# A nanobody interface with a Eubacteriales copper chaperone

A surface that mixes nonpolar and charged side chains poses a chemical problem: a binder must shield the former from water without burying the latter unpaired. The target, a copper chaperone from Eubacteriales, presents such a site on its helices and their adjoining loops. All structures and binding outcomes here are computational estimates, and none has been measured.

Target sequence: MKEIIMELEDLSCPVCAQKVNDALKNVAGVENVDVSFNTGRAKVKFDPDRQSQDEIKKLVEKLGYGVKSIK

Starting nanobody (VHH) sequence: QVQLQESGGGLVQAGGSLRLSCAASGNDLIISRMGWYRQAPGKERELVASITAGGRPEYADSVKGRFTISRDNAKNTVYLQMNSLKPEDTAVYYCAATVLIFPSGSGRAYPETTYWGQGTQVTVSS

Predicted structure:
Amino acid sequence: MKEIIMELEDLSCPVCAQKVNDALKNVAGVENVDVSFNTGRAKVKFDPDRQSQDEIKKLVEKLGYGVKSIK
Amino acid sequence: QVQLQESGGGLVQAGGSLRLSCAASGNDLIISRMGWYRQAPGKERELVASITAGGRPEYADSVKGRFTISRDNAKNTVYLQMNSLKPEDTAVYYCAATVLIFPSGSGRAYPETTYWGQGTQVTVSS
């Protein structure tokens, strides 16, 4: 399992954070998601054999949020 | 299945304003983008404005500065404030919503489906 923290831009409300959380939880290979409105960060734990960091980033960008950095 | 309910169209004099609304309903919706397209008789349907879940708007050049799109994610509703209306804005306005399909068991990542409203007439008289 691999774990990343994405710093997001434009995360403007708690409902928005919840919707990002819900979208990421339904992605294949994703085990755990924590999206914090207060910090603007999304922490994602995933199976690197079934999912990639790049695809997770693309989903967040499709929802209209910038990804400033990934750690 | 997603249902889109449009409202707010009508007849208005040139220089006037209208506000369109479109509410999306359905189970477990993740709507990545909502927007408005329009189609005048004999013309192709064209983008007017769209807005992402994160609030990033996009406008056709012909409406920039006059129209404002906004979105209420809690209500799955998009609004189009149309100011300084011109006869050229006369068209049927269609709401569109792009929905993320959850890839449960599929292995395919992030498929999207776009749903359309039935349209609302906007008529701008001179």

Numbering is sequential along each chain and follows no antibody scheme. All edits fall in the binder's complementarity-determining regions (CDRs). Each variant is made from, and compared with, the template, meaning the best design so far. The first template is the starting nanobody, which cannot be placed reliably on the target.

## CDR1 and CDR2 positions

Relative to the template, changing glycine 54 to aspartate in CDR2 gives a poorer predicted binder. Neither design has a dependable pose, so contacts cannot explain the result, and the edit is dropped.

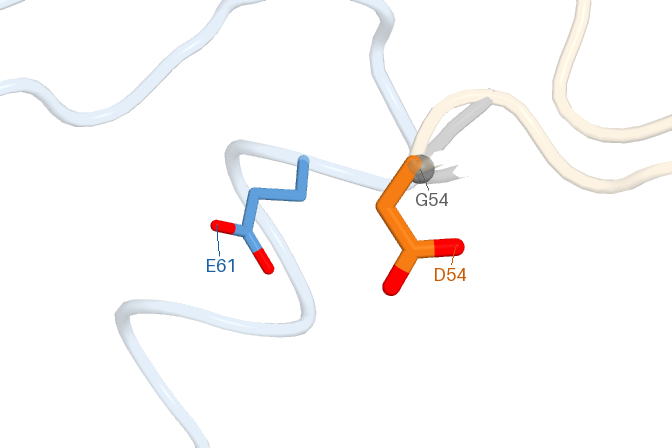
Glycine 54 to aspartate near target Glu61, with the earlier binder laid onto the variant's pose; close-ups show the old side chain in gray, the new one in orange and target residues in blue. The close-ups each come from a single predicted structure, whose polar contacts are dashed; the text counts only contacts that most of the models share.

With arginine 33 changed to proline in CDR1, the binder is predicted to underperform the template. Proline restricts the backbone and may distort the loop, but both poses are too uncertain to confirm this. Arg33 stays.

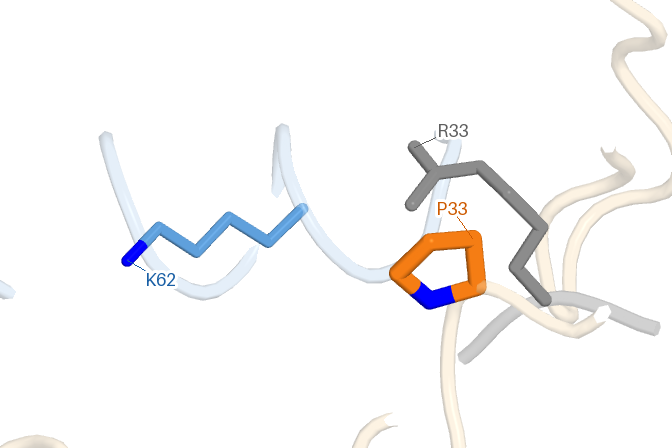
Arginine 33 to proline, with target Lys62.

Given the edit of serine 32 to threonine in CDR1, binding is expected to be essentially unaltered. Threonine keeps the hydroxyl and adds a methyl group. The binder's placement remains unresolved, and Ser32 is retained.

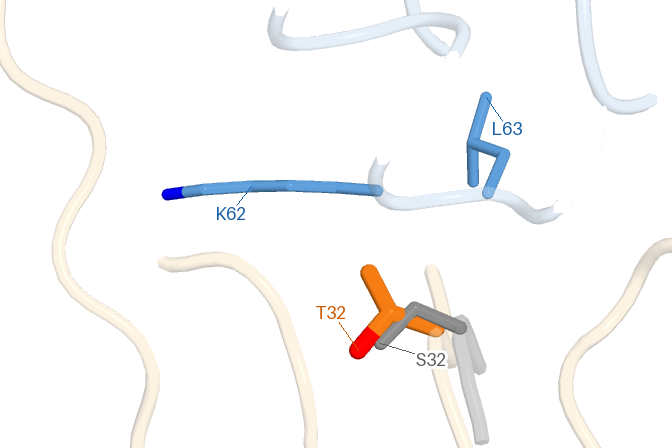
Serine 32 to threonine, with target Lys62 and Leu63.

## The target's helical face and adjoining loops

Under the edit of tyrosine 110 to phenylalanine in CDR3, the interface is predicted to become stronger. A credible pose now emerges, in which Phe110 rests against target Val27, Glu55 and Leu59 while its backbone hydrogen-bonds to target Lys62. Removing the hydroxyl plausibly lets the ring settle on this partly nonpolar patch without burying a polar group. This variant becomes the template.

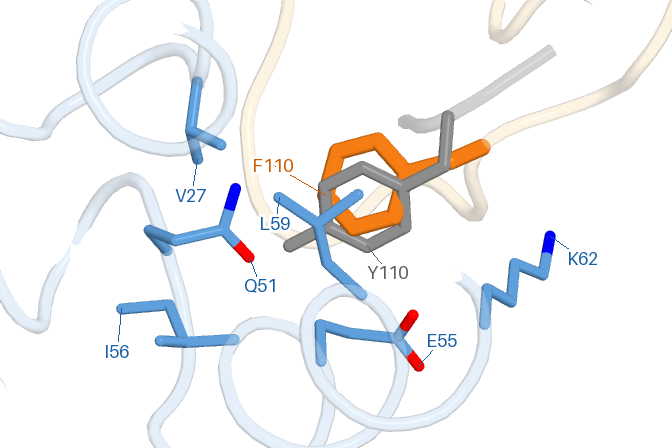
Tyrosine 110 to phenylalanine, with target Val27, Glu55, Leu59 and Lys62.

Our model estimates that changing arginine 56 to asparagine in CDR2 leaves binding about the same. Arg56 forms salt bridges with target Glu9 and Asp10, lies against target Gly64 and hydrogen-bonds to its backbone. Asn56 keeps only the hydrogen bond, suggesting that the salt bridges bring little net benefit. The template keeps Arg56.

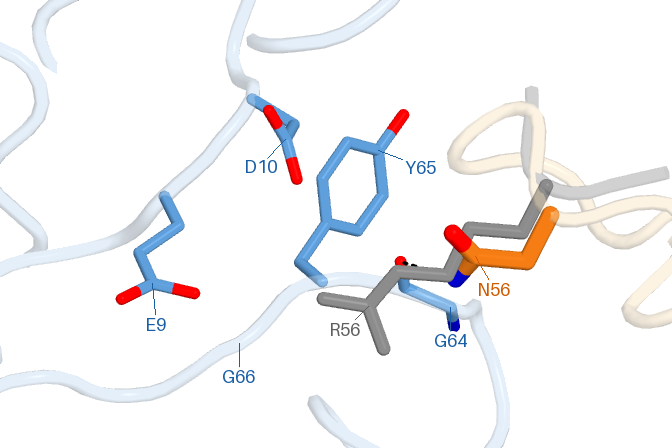
Arginine 56 to asparagine, with target Glu9, Asp10 and Gly64.

Introduced into the binder, the edit of arginine 56 to glutamate compromises predicted affinity. The arginine's contacts with target Glu9, Asp10 and Gly64 give way to an uncertain pose. Since neutral asparagine is tolerated, repulsion from the acidic pair is a likelier cause than the missing salt bridges. The edit is discarded.

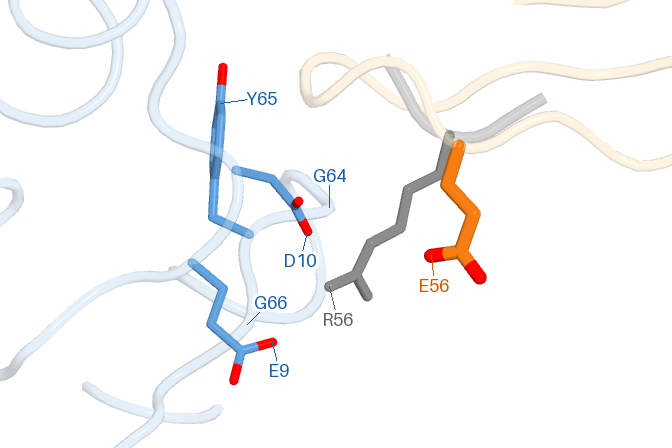
Arginine 56 to glutamate, with target Glu9, Asp10 and Gly64.

Relative to the template, changing glycine 54 to alanine makes a better predicted binder. Ala54 preserves the glycine's backbone-to-backbone hydrogen bond with target Leu63 and adds packing against target Gly64 and Tyr65. Its methyl group appears to fill a small space beside this loop. The edit is carried forward.

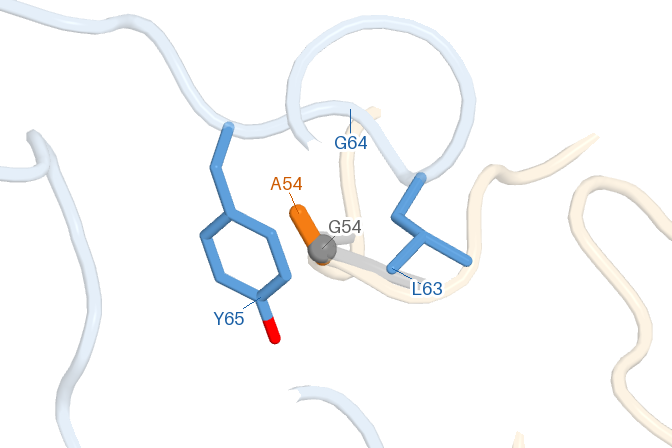
Glycine 54 to alanine, with target Leu63, Gly64 and Tyr65.

With alanine 54 changed to arginine, the binder is predicted to underperform the template by a wide margin. Whereas alanine fits against target Leu63, Gly64 and Tyr65, the arginine variant cannot be placed with confidence. Together with the earlier aspartate result, this suggests that the position tolerates bulk or charge poorly. Ala54 stays.

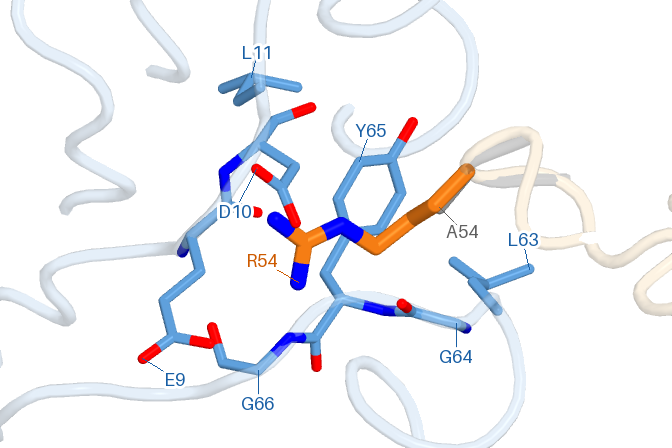
Alanine 54 to arginine, laid onto the earlier design's pose, with target Glu9, Asp10, Leu63, Gly64 and Tyr65.

## CDR3 along the target's helices

Given the edit of serine 106 to leucine, the model expects much the same binding. Ser106 only grazes target Arg50, and Leu106 finds no lasting contact. Binder Arg108 gains a hydrogen bond to the backbone of target Asp49 and packing against target Arg50 and Gln51, with no evident net benefit. The template is unchanged.

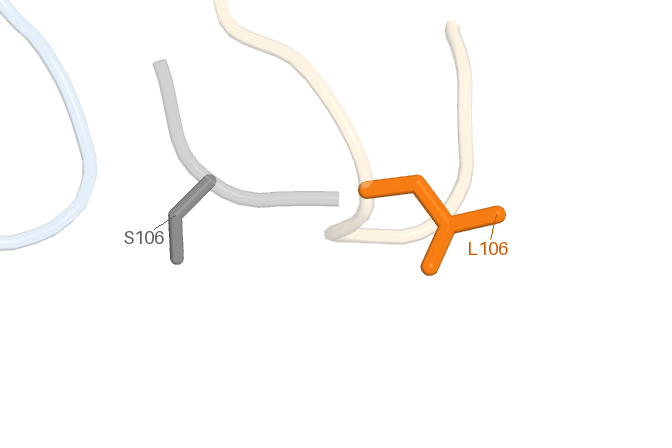
Serine 106 to leucine, with the earlier binder laid onto the variant's pose and no target residue near enough to draw.

Under the edit of phenylalanine 102 to leucine, the modelled interface becomes weaker. The ring spans target Ala23, Asn26, Val27 and Leu59, whereas leucine reaches only Asn26. The loss of nonpolar coverage probably outweighs a new contact between binder Glu112 and target Lys62. Phe102 is retained.

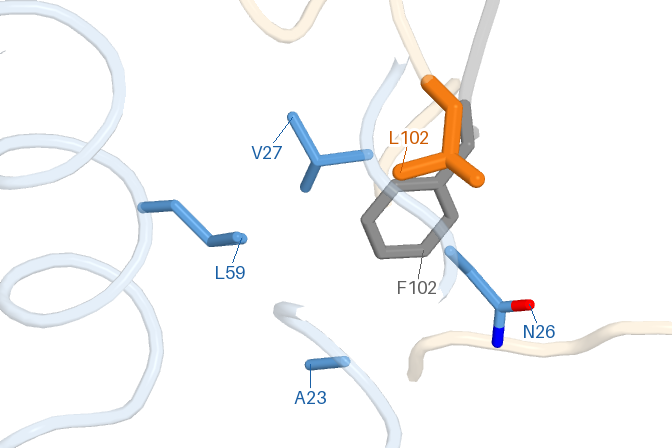
Phenylalanine 102 to leucine, with target Ala23, Asn26, Val27 and Leu59.

Our model estimates that changing phenylalanine 110 to histidine diminishes binding. His110 keeps the contacts with target Val27, Leu59 and Lys62 but loses Glu55. Elsewhere, binder Asn73 loses its backbone hydrogen bond to target Lys19 and binder Phe102 leaves target Val27, although binder Arg108 gains contacts with target Asp49 and Gln51. A smaller, more polar ring seems less suited to this patch, and the edit is dropped.

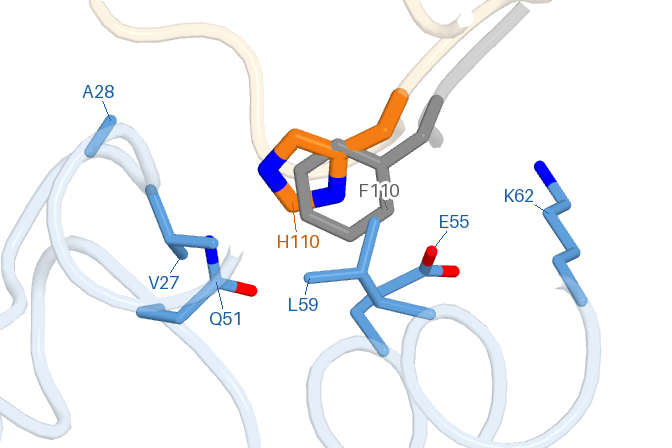
Phenylalanine 110 to histidine, with target Val27, Glu55, Leu59 and Lys62.

Introduced into the binder, the edit of arginine 108 to threonine roughly conserves predicted affinity. Either residue merely brushes target Gln51 and Glu55, so this side chain probably contributes little. Arg108 stays.

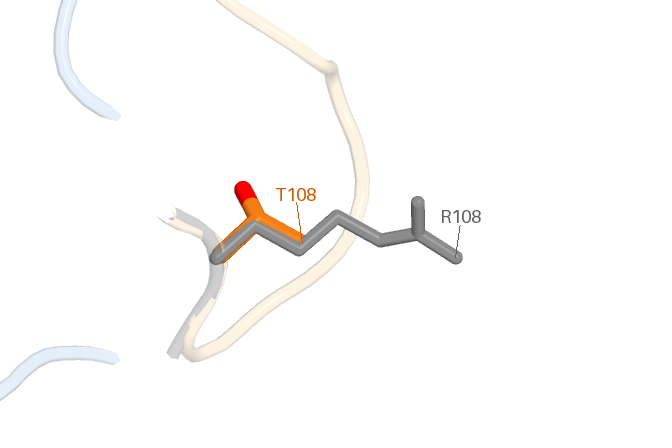
Arginine 108 to threonine, with no target residue near enough to draw.

Relative to the template, changing phenylalanine 110 to leucine gives a poorer predicted binder. Leu110 still meets target Leu59 and keeps the backbone hydrogen bond to Lys62, but no longer reaches Val27 or Glu55. Binder Asn73 also loses its contacts with target Lys19. Nonpolar character alone appears insufficient without the breadth of the ring, and Phe110 remains.

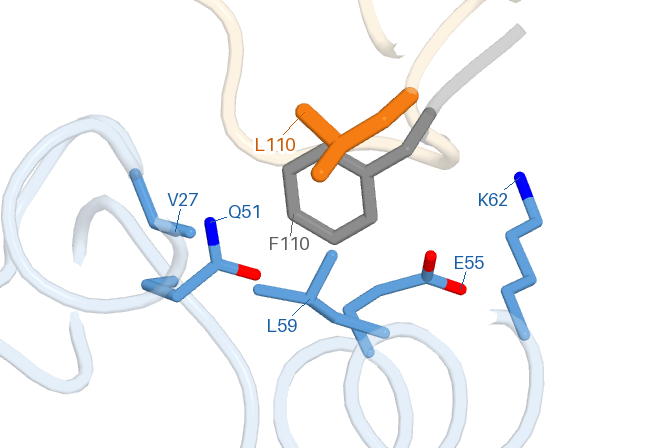
Phenylalanine 110 to leucine, with target Val27, Glu55, Leu59 and Lys62.

## CDR2 and CDR3 across the site

With alanine 53 changed to leucine in CDR2, the binder is predicted to outperform the template. Leu53 keeps the packing and backbone hydrogen bond with target Leu63 and extends to target Lys19, plausibly along the lysine's hydrocarbon stem. Binder Glu112 gains contact with target Lys62, while binder Phe102 loses target Leu59. This variant becomes the template.

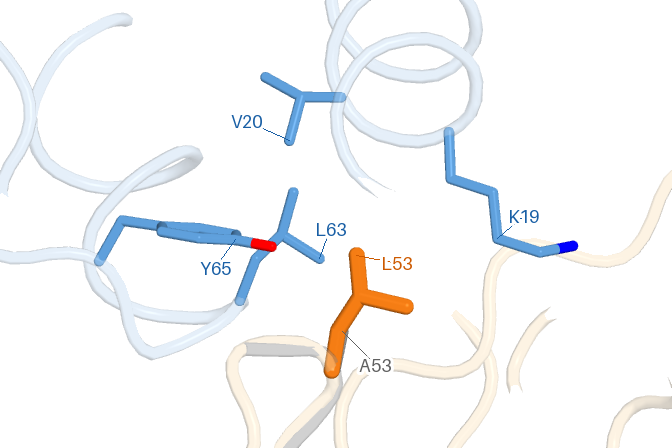
Alanine 53 to leucine, with target Lys19, Val20, Leu63 and Tyr65.

Given the edit of threonine 113 to arginine in CDR3, expected binding is about the same. Neither residue engages the target consistently, and although binder Phe102 regains target Leu59, no clear advantage follows. Thr113 is kept.

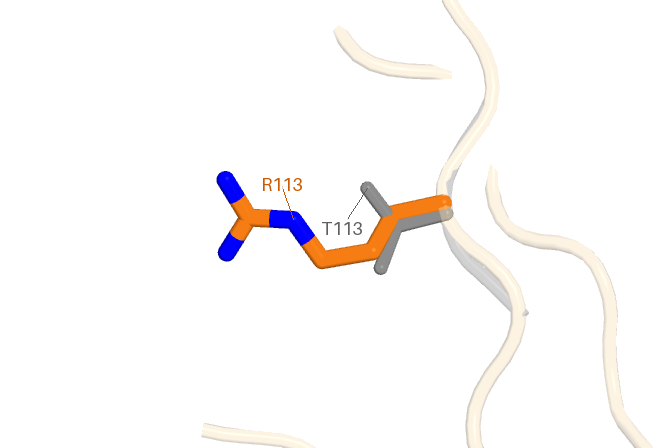
Threonine 113 to arginine, with no target residue near enough to draw.

Under the combined CDR3 edits of serine 104 to alanine, proline 111 to threonine and threonine 114 to aspartate, the interface is predicted to become much stronger. None of the old residues holds a stable target contact, and of the new ones only Ala104 lightly touches the target, at Ala28 and Arg50.

The other changes are indirect. Binder Ser32, Phe102 and Ala109 gain packing against target Lys62, Leu59 and Val27, respectively. Meanwhile, binder Phe110 leaves target Val27 and Glu55, and binder Asn76 loses a hydrogen bond to target Lys19. The loop may have reseated itself, but the contacts do not explain the size of the gain, and no single edit can be credited. All three are carried forward.

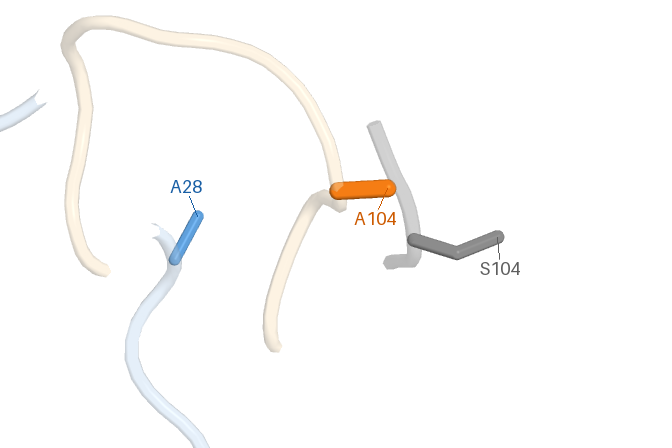
Serine 104 to alanine, with target Ala28.

Our model estimates that jointly changing leucine 53 to tryptophan, serine 106 to glutamine and alanine 109 to histidine greatly diminishes binding. Trp53 keeps the contacts with target Leu63 and reaches Ala23, but trades packing against Lys19 for a hydrogen bond to its backbone. Gln106 loses the serine's contact with target Arg50. His109 still touches and hydrogen-bonds to target Glu55, but gives up the alanine's backbone bond to that residue and its contact with Val27.

Elsewhere, binder Ile30 leaves target Asp22 and Ala23, and binder Arg56 loses its salt bridge to target Glu9, while binder Thr52 and Arg108 gain contacts. The larger side chains may collectively displace the binder, though their effects cannot be separated. None is adopted.

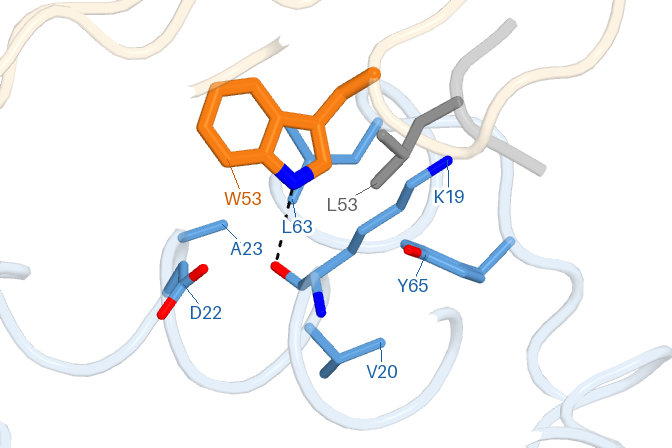
Leucine 53 to tryptophan, with target Lys19, Asp22, Ala23 and Leu63.

Introduced into the binder, the edit of phenylalanine 110 to isoleucine severely compromises predicted affinity. In this template Phe110 lies against target Lys58, Leu59 and Lys62, whereas Ile110 meets Val27 and Leu59. Binder Ala109 loses target Val27 and its backbone hydrogen bond to Glu55, and binder Ser32 leaves target Lys62, although binder Asn76 regains its bond to target Lys19. The branched side chain may unsettle the loop as well as lacking the ring's reach. The edit is discarded.

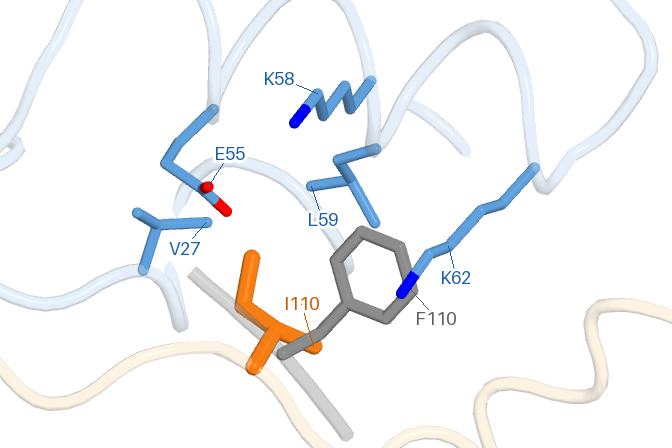
Phenylalanine 110 to isoleucine, with target Val27, Glu55, Lys58, Leu59 and Lys62.

## The assembled interface

The best design overall differs from the start by Leu53, Ala54, Ala104, Phe110, Thr111 and Asp114. It is predicted to bind far better than the starting nanobody, and its interface is modelled with confidence.

Final sequence: QVQLQESGGGLVQAGGSLRLSCAASGNDLIISRMGWYRQAPGKERELVASITLAGRPEYADSVKGRFTISRDNAKNTVYLQMNSLKPEDTAVYYCAATVLIFPAGSGRAFTETDYWGQGTQVTVSS

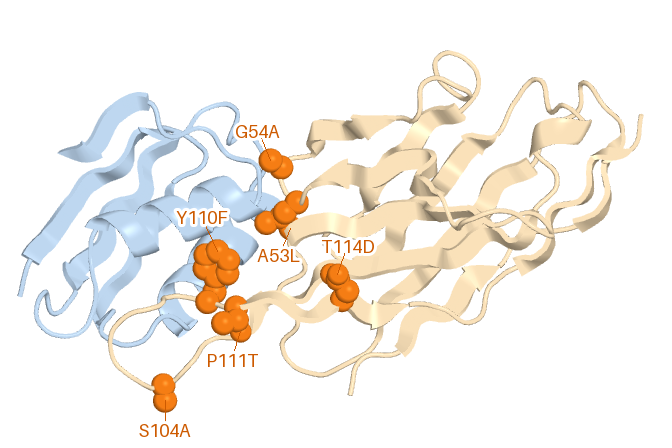
The whole final complex, with the target in pale blue, the binder in pale orange and side chains that differ from the start as orange spheres.

The predictions favor a binder that covers the target's helices with nonpolar aromatic rings: Phe102 over target Ala23, Asn26, Val27 and Leu59, and Phe110 against target Lys58, Leu59 and Lys62. In CDR2 they favor a medium aliphatic side chain at 53 and a small one at 54, both with backbone hydrogen bonds to target Leu63. Position 56, facing target Glu9 and Asp10, accepts arginine or neutral asparagine. Ala104, Thr111 and Asp114 are supported only as a set. Contacts not probed by any edit include binder Ile30 with target Asp22 and Ala23, the backbone of binder Gly107 with target Arg50 and Gln51, and a salt bridge from binder Glu112 to target Lys62.

Single edits at the peripheral binder positions 106, 108 and 113 make little computed difference. The predictions disfavor proline at 33, aspartate or arginine at 54, glutamate at 56, and simultaneous enlargement of 53, 106 and 109. They also disfavor leucine at 102 and every tested alternative to phenylalanine at 110, whether more polar or aliphatic.